Nanobody variants against a Chryseobacterium RelE/ParE family toxin

A tyrosine on a helix rich in aspartate marks this site on a type II toxin-antitoxin system RelE/ParE family toxin from Chryseobacterium. All structures and binding outcomes described here were computational estimates, and none was measured.

Target sequence: MQERQAVVISEDVLDYLAELSYVLFKNGYFDYFENALNYVDDIYNDIFRYIYIAKRIKVHAKHRDFGDFYFVIKTNRRTAWHIYFIEKDKIYYITKILNNHLETARFLNM

Starting nanobody: QVQLQESGGGLVQAGGSLRLSCAASGSDVSNYRMGWYRQAPGKQREFVAISWGRLTIYAGSVKGRFTISRDNAKNTVYLQMNSLEPEDTAVYYCNVRIDRVDYWGQGTQVTVSA

Predicted complex (target, then binder):
């Protein structure tokens, strides 16, 4: 069995995920905070699984500051998370995470 | 199959401090979300503190008074509870989430007297 490359989640992505849990609950997307935490935790754990098997997509030139490639994690039929990464020295670095609804709104507010 | 064992609960006067420990066995939990929850009589279980990698999240009611920490070498998570109030009285549960499955300890009672 081929040894899998290590995966490193950047502090910015970890901070985003933690804030996302709170924002999702505060804005009423989940009735219970634990459900928001579980939703985000499921995304976190799926990164370590999908990075080895998901189709990697080259990042568009206008978003190259996000990373070199991304893959997609679908959490329901209308929400897909784009997981951006770079590969350096046999390590995957997860550099940014956005969903398809937040990408345009958050982009304008940066 | 991970097992969690809480310790450190007890009776304390208001304003006092307690430190809870949760030792995990059966699996290395270093990379998984762990946390503390509590349940008072007649209420739903509520989140208290979550340790998530290098990040921590606290319920608003305990922020600034409680501190979660981990010792990965001992496969253990801690909850330092300072400035305790009677409203903190509850059974405190340790939790770890592994591959979408929640595992819980049996709980430890914390009672804060006026």

Residues were numbered sequentially along each chain, without an antibody numbering scheme. Replacements were always in the nanobody, and the residues they contacted were the toxin's. Each variant was made from and compared with the current lead, initially the starting nanobody.

The first variant had tyrosine in place of CDR2 Leu55, which had rested against the toxin's Leu14 and Ala18. Predicted affinity hardly changed, and the lead was kept. The variant could not be placed reliably, leaving the ring's contacts unknown.

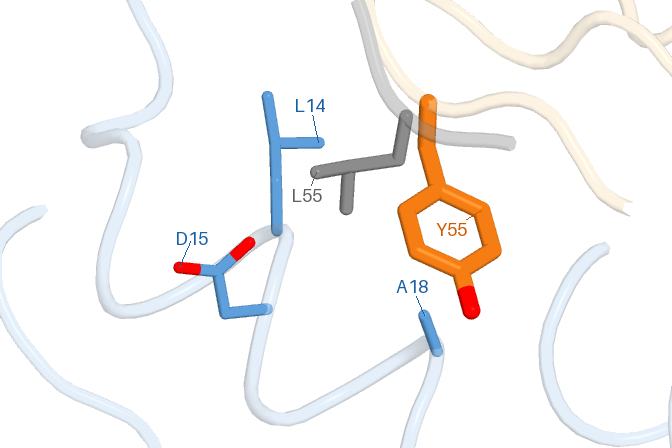
Tyrosine in place of Leu55 near Leu14, Asp15 and Ala18, with the old side chain gray, the new one orange and toxin residues blue. In every panel, a dashed line is a polar contact in that particular model; the text goes by what most predictions agree on, which may be fewer bonds.

The next carried asparagine in place of both Trp52 and Leu55. In CDR2, the tryptophan had lain against Val40, Asp41 and Tyr44, and the leucine against Leu14 and Ala18. Predicted affinity fell. The binding geometry was uncertain, but losing two hydrophobic side chains plausibly cost buried surface.

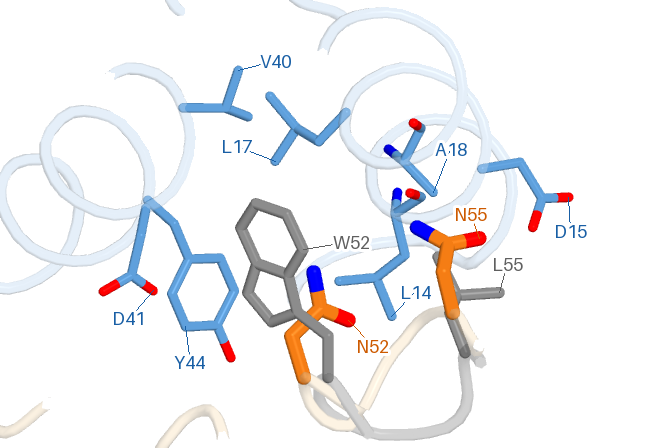
Asparagines at 52 and 55, overlaid on the earlier pose near Leu14, Ala18, Asp41 and Tyr44.

Another combined leucine in place of CDR1 Asn31, phenylalanine in place of Leu55 and glutamate in place of CDR3 Arg97. Asn31 had grazed Tyr44, Leu55 had touched Leu14 and Ala18, and Arg97 had formed salt bridges with Asp41 and Asp42. Predicted affinity declined, and no dependable pose emerged. Glutamate may have been repelled by the aspartates, although it was not tested alone.

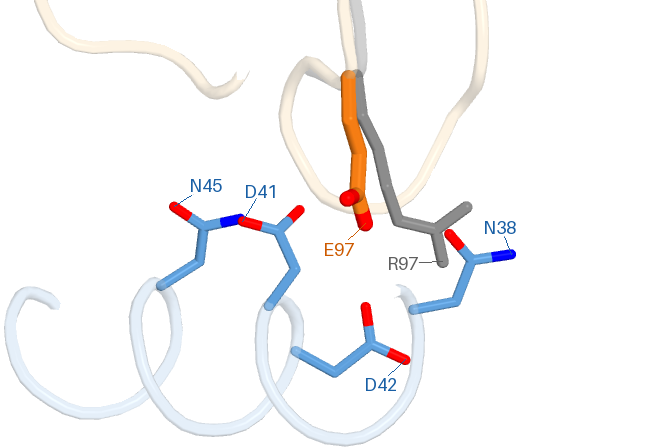
Glutamate in place of Arg97, overlaid on the earlier pose near Asn38, Asp41 and Asp42.

Lysine in place of CDR1 Arg33 was paired with glutamate in place of CDR3 Asp102. The arginine had hydrogen-bonded to Asn38 and the Leu37 backbone, while the aspartate sat near the similarly charged Glu34. Predicted affinity rose sharply, making this the current lead. Lys33 retained the Asn38 bond and formed a salt bridge with Glu34, while Glu102 made no persistent contact. Better charge pairing around Glu34 was a likely reason, with neither replacement isolated.

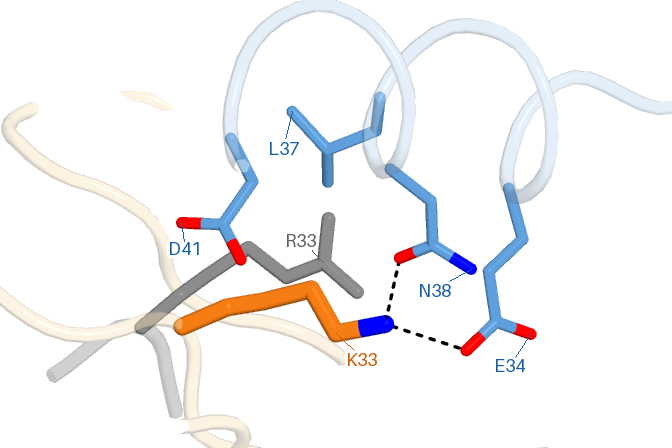
Lysine in place of Arg33 beside Glu34, Leu37, Asn38 and Asp41.

A further variant had proline in place of Leu55, glycine in place of Ile57 and glutamate in place of Asp99. The two CDR2 residues had touched Ala18 and Phe33, respectively, and Asp99 in CDR3 had brushed Asn45 and Arg49. A large fall in predicted affinity followed. The pose was unresolved, but proline and glycine could have both removed packing and disturbed the loop.

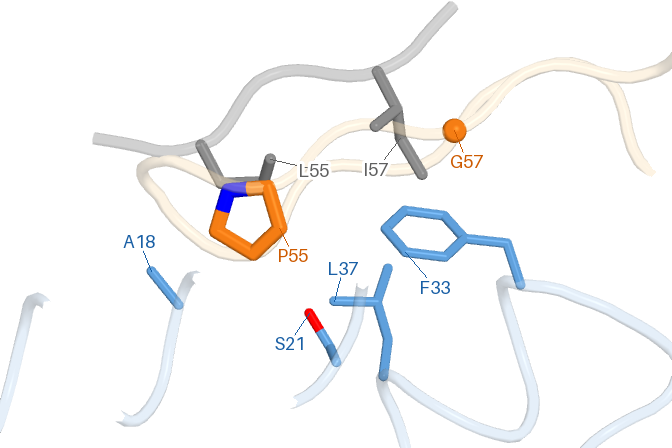
Proline in place of Leu55 and glycine in place of Ile57 near Ala18, Ser21, Phe33 and Leu37.

Glutamine in place of Asn31 and leucine in place of Tyr32, both in CDR1, accompanied serine in place of CDR3 Arg100. The old residues had, respectively, touched Tyr44, touched Asn45 and paired with Asp42 and Asp46. Predicted affinity dropped steeply. No trustworthy geometry was obtained, though serine's inability to form salt bridges may have contributed.

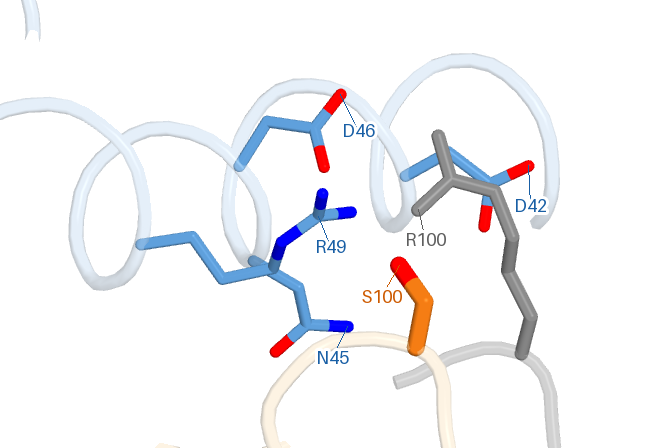
Serine in place of Arg100 near Asp42, Asn45, Asp46 and Arg49.

Asparagine in place of Trp52 was then tested alone. In the current lead, the tryptophan spanned Leu14, Leu17, Ala18, Leu37, Asp41 and Tyr44 and hydrogen-bonded to Asp41. Predicted affinity fell greatly. Asn52 kept only that bond and the Tyr44 contact, the nanobody shifted, and Lys33 lost its salt bridge. In this setting, the large ring apparently supplied important hydrophobic coverage.

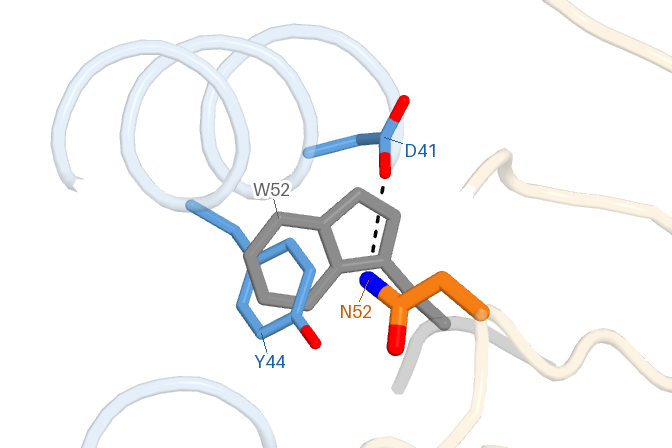
Asparagine in place of Trp52 beside Asp41 and Tyr44, with the old nanobody overlaid on the new pose.

Threonine in place of the same broadly packed Trp52 came with leucine in place of Asp99, which had skimmed Asn45 and Arg49. Predicted affinity fell far below the lead's. Thr52 retained just the Asp41 bond, and Leu99 leaned on Arg49, seemingly too little to offset the lost packing.

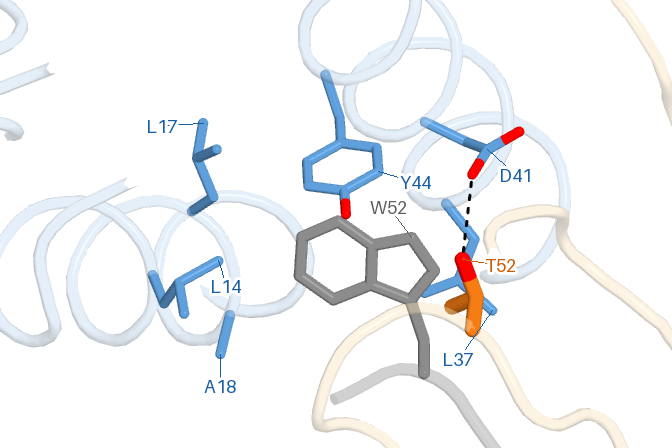
Threonine in place of Trp52 among Leu14, Leu17, Ala18, Leu37, Asp41 and Tyr44.

Within CDR2, leucine in place of Ile50 was combined with isoleucine in place of Arg54. Ile50 had touched Glu34, and Arg54 had formed salt bridges with Glu11 and Asp15. Predicted affinity went down. Leu50 met Leu37, but Ile54 scarcely reached Leu14 and Asp15, suggesting that charge pairs had been surrendered for little packing.

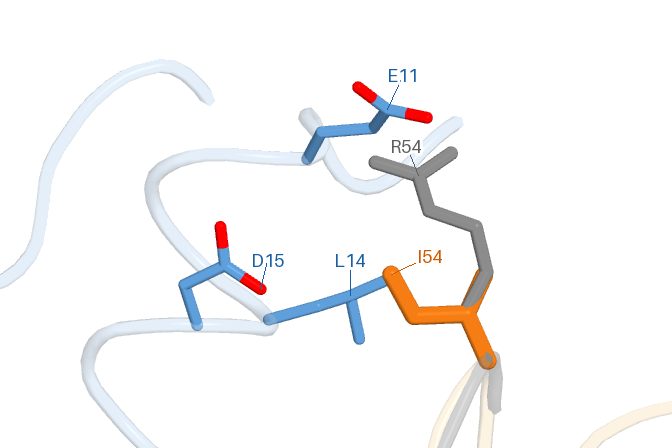
Isoleucine in place of Arg54 near Glu11, Leu14 and Asp15, with the old nanobody overlaid on the new pose.

Next came arginine in place of Lys33, asparagine in place of Trp52 and methionine in place of Arg54. Lys33 had paired with Glu34, Trp52 had covered the patch from Leu14 to Tyr44, and Arg54 had paired with Glu11 and Asp15. Predicted affinity rose, and this variant became the current lead. In a shifted pose, Met54 packed against Ile9, Leu14 and Tyr44, Asn52 touched Tyr44, and Arg33 bonded to Asn38 and the Leu37 backbone. From the framework, Arg45 paired with Glu34, and Phe47 met Phe33 and Leu37. Because Asn52 alone had been unfavorable, its value evidently depended on context, perhaps on flexible methionine providing alternative hydrophobic packing.

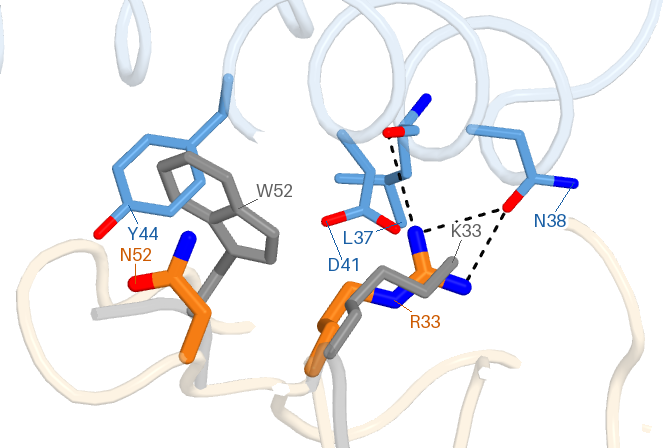
Asparagine in place of Trp52 and arginine in place of Lys33 near Leu37, Asn38, Asp41 and Tyr44, with the old nanobody overlaid on the new pose.

Arginine in place of Asn31, which had lightly touched Asn45, was joined by valine in place of Ile57, which had nestled against Ala18, Tyr22 and Leu37. Predicted affinity decreased. Arg31 reached Asn45 and Phe48, but the pose moved, Val57 touched Phe33 instead, and Arg45 lost Glu34. The shorter valine may have filled the isoleucine's site less well.

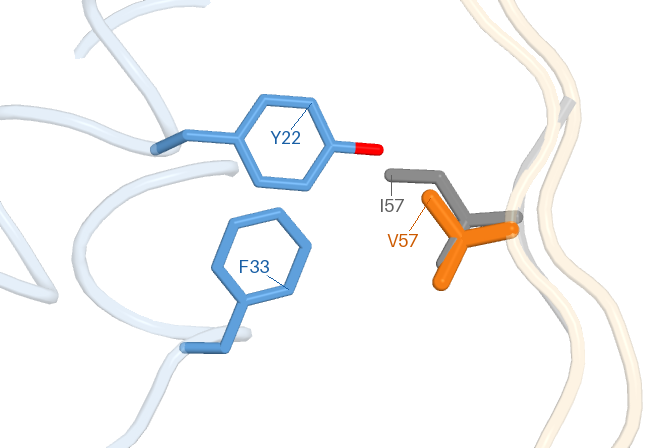
Valine in place of Ile57 near Tyr22 and Phe33, with the old nanobody overlaid on the new pose.

Another variant had only asparagine in place of CDR2 Tyr58, whose backbone had hydrogen-bonded to Tyr22. A rise in predicted affinity made it the current lead. That bond persisted, while Asn52 gained hydrogen bonds to Asp41, Tyr44 and Asn45. The benefit was probably indirect, through a reseating of the loop.

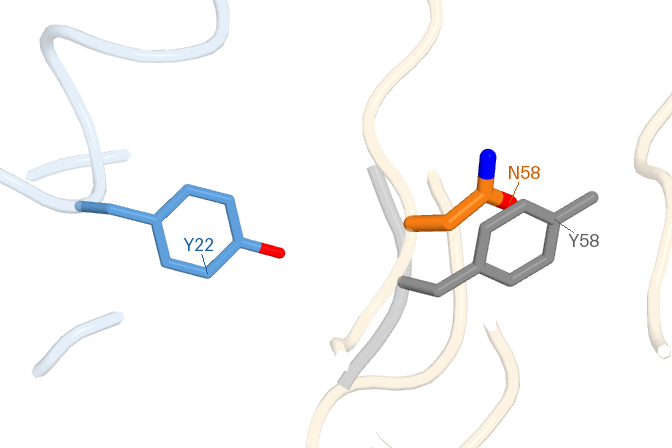
Asparagine in place of Tyr58 beside Tyr22.

Arginine in place of Ile57 altered the residue lying against Ala18, Tyr22 and Leu37. Predicted affinity fell heavily. Arg57 still touched Ala18, bonded to its backbone and paired with Glu19, but left Tyr22 and Leu37. Nonpolar packing here appeared to be worth more than a salt bridge.

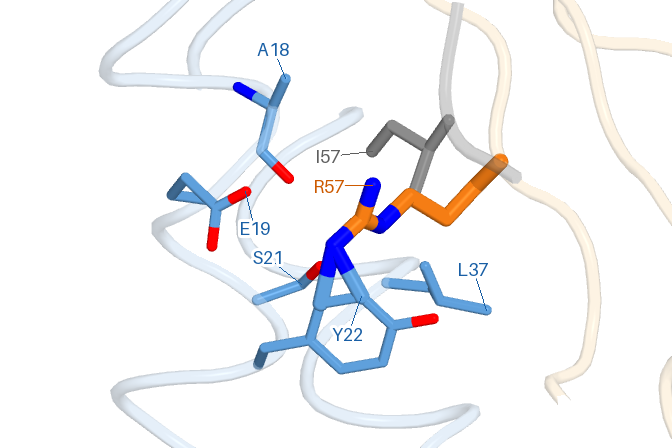
Arginine in place of Ile57 among Ala18, Glu19, Ser21, Tyr22 and Leu37.

With lysine in place of Asn58, whose backbone bonded to Tyr22, predicted affinity held about level, and the lead stayed. Lys58 made no lasting contact, suggesting that this bond was dispensable.

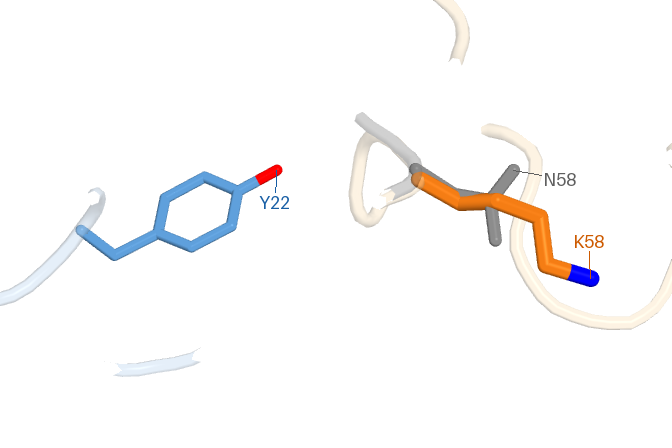
Lysine in place of Asn58 near Tyr22.

Aspartate in place of Asn52 was combined with phenylalanine in place of Leu55. Asn52 had bonded to Asp41, Tyr44 and Asn45, and Leu55 had touched Leu14 and Tyr44. The fall in predicted affinity was large, and the complex could not be modelled with confidence. Repulsion from Asp41 or crowding by the ring could have been responsible.

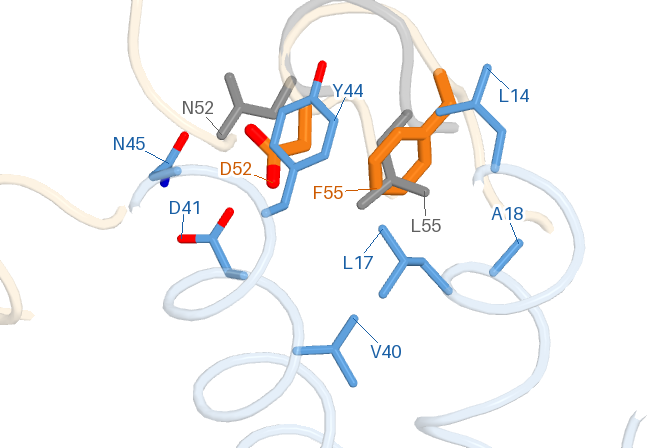
Aspartate in place of Asn52 and phenylalanine in place of Leu55 near Leu14, Asp41, Tyr44 and Asn45.

Tyrosine in place of Glu102 removed a negative charge that had sat near Glu34. Predicted affinity was essentially unchanged, so the lead was retained. Tyr102 bonded to Glu34 and Asn38, and Arg33 gained salt bridges, while Arg97 lost its Asn38 bond. These contacts did not explain the lack of benefit.

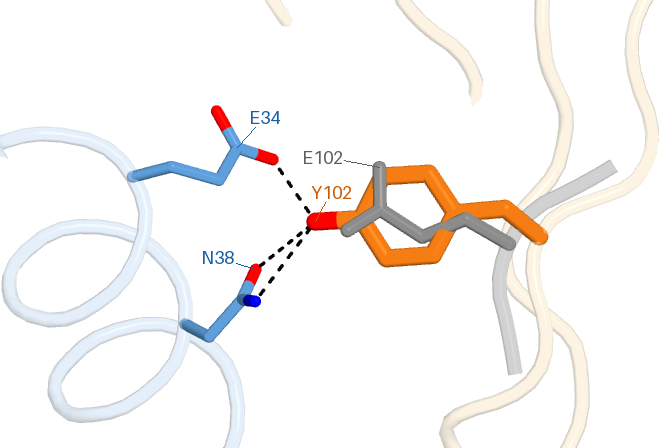
Tyrosine in place of Glu102 beside Glu34 and Asn38.

The best design overall carried Asn52, Met54, Asn58 and Glu102, with Arg33 restored. Its interface was modelled confidently, and its predicted affinity was far above that of the starting nanobody.

Final nanobody: QVQLQESGGGLVQAGGSLRLSCAASGSDVSNYRMGWYRQAPGKQREFVAISNGMLTINAGSVKGRFTISRDNAKNTVYLQMNSLEPEDTAVYYCNVRIDRVEYWGQGTQVTVSA

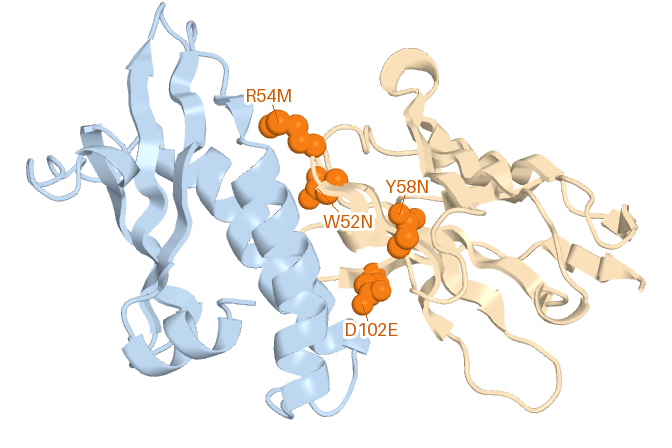
The final complex, with the toxin pale blue, the nanobody pale orange and side chains differing from the start as orange spheres.

Overall, the predictions favored hydrophobic CDR2 packing beside positive charges facing the toxin's acidic helix. Nanobody Met54 covered the toxin's Val8, Ile9, Leu14 and Phe48, Leu55 met Leu14 and Tyr44, Ile57 fitted against Ala18, Tyr22 and Leu37, and Phe47 lay on Phe33 and Leu37. Position 52 suited either a large tryptophan or, alongside Met54 and Arg33, a neutral asparagine bonding to Asp41, Tyr44 and Asn45. Arginines at 33, 45, 97 and 100 engaged the toxin's Glu34, Asn38, Asp41 and Asp42, while positions 58 and 102 allowed some variety. The predictions disfavored arginine at 57 and shrinking Trp52 without compensating packing. Less certainly, because these came with other replacements, they also argued against smaller residues at 57, proline at 55, acidic residues at 52 or 97, and loss of Arg100.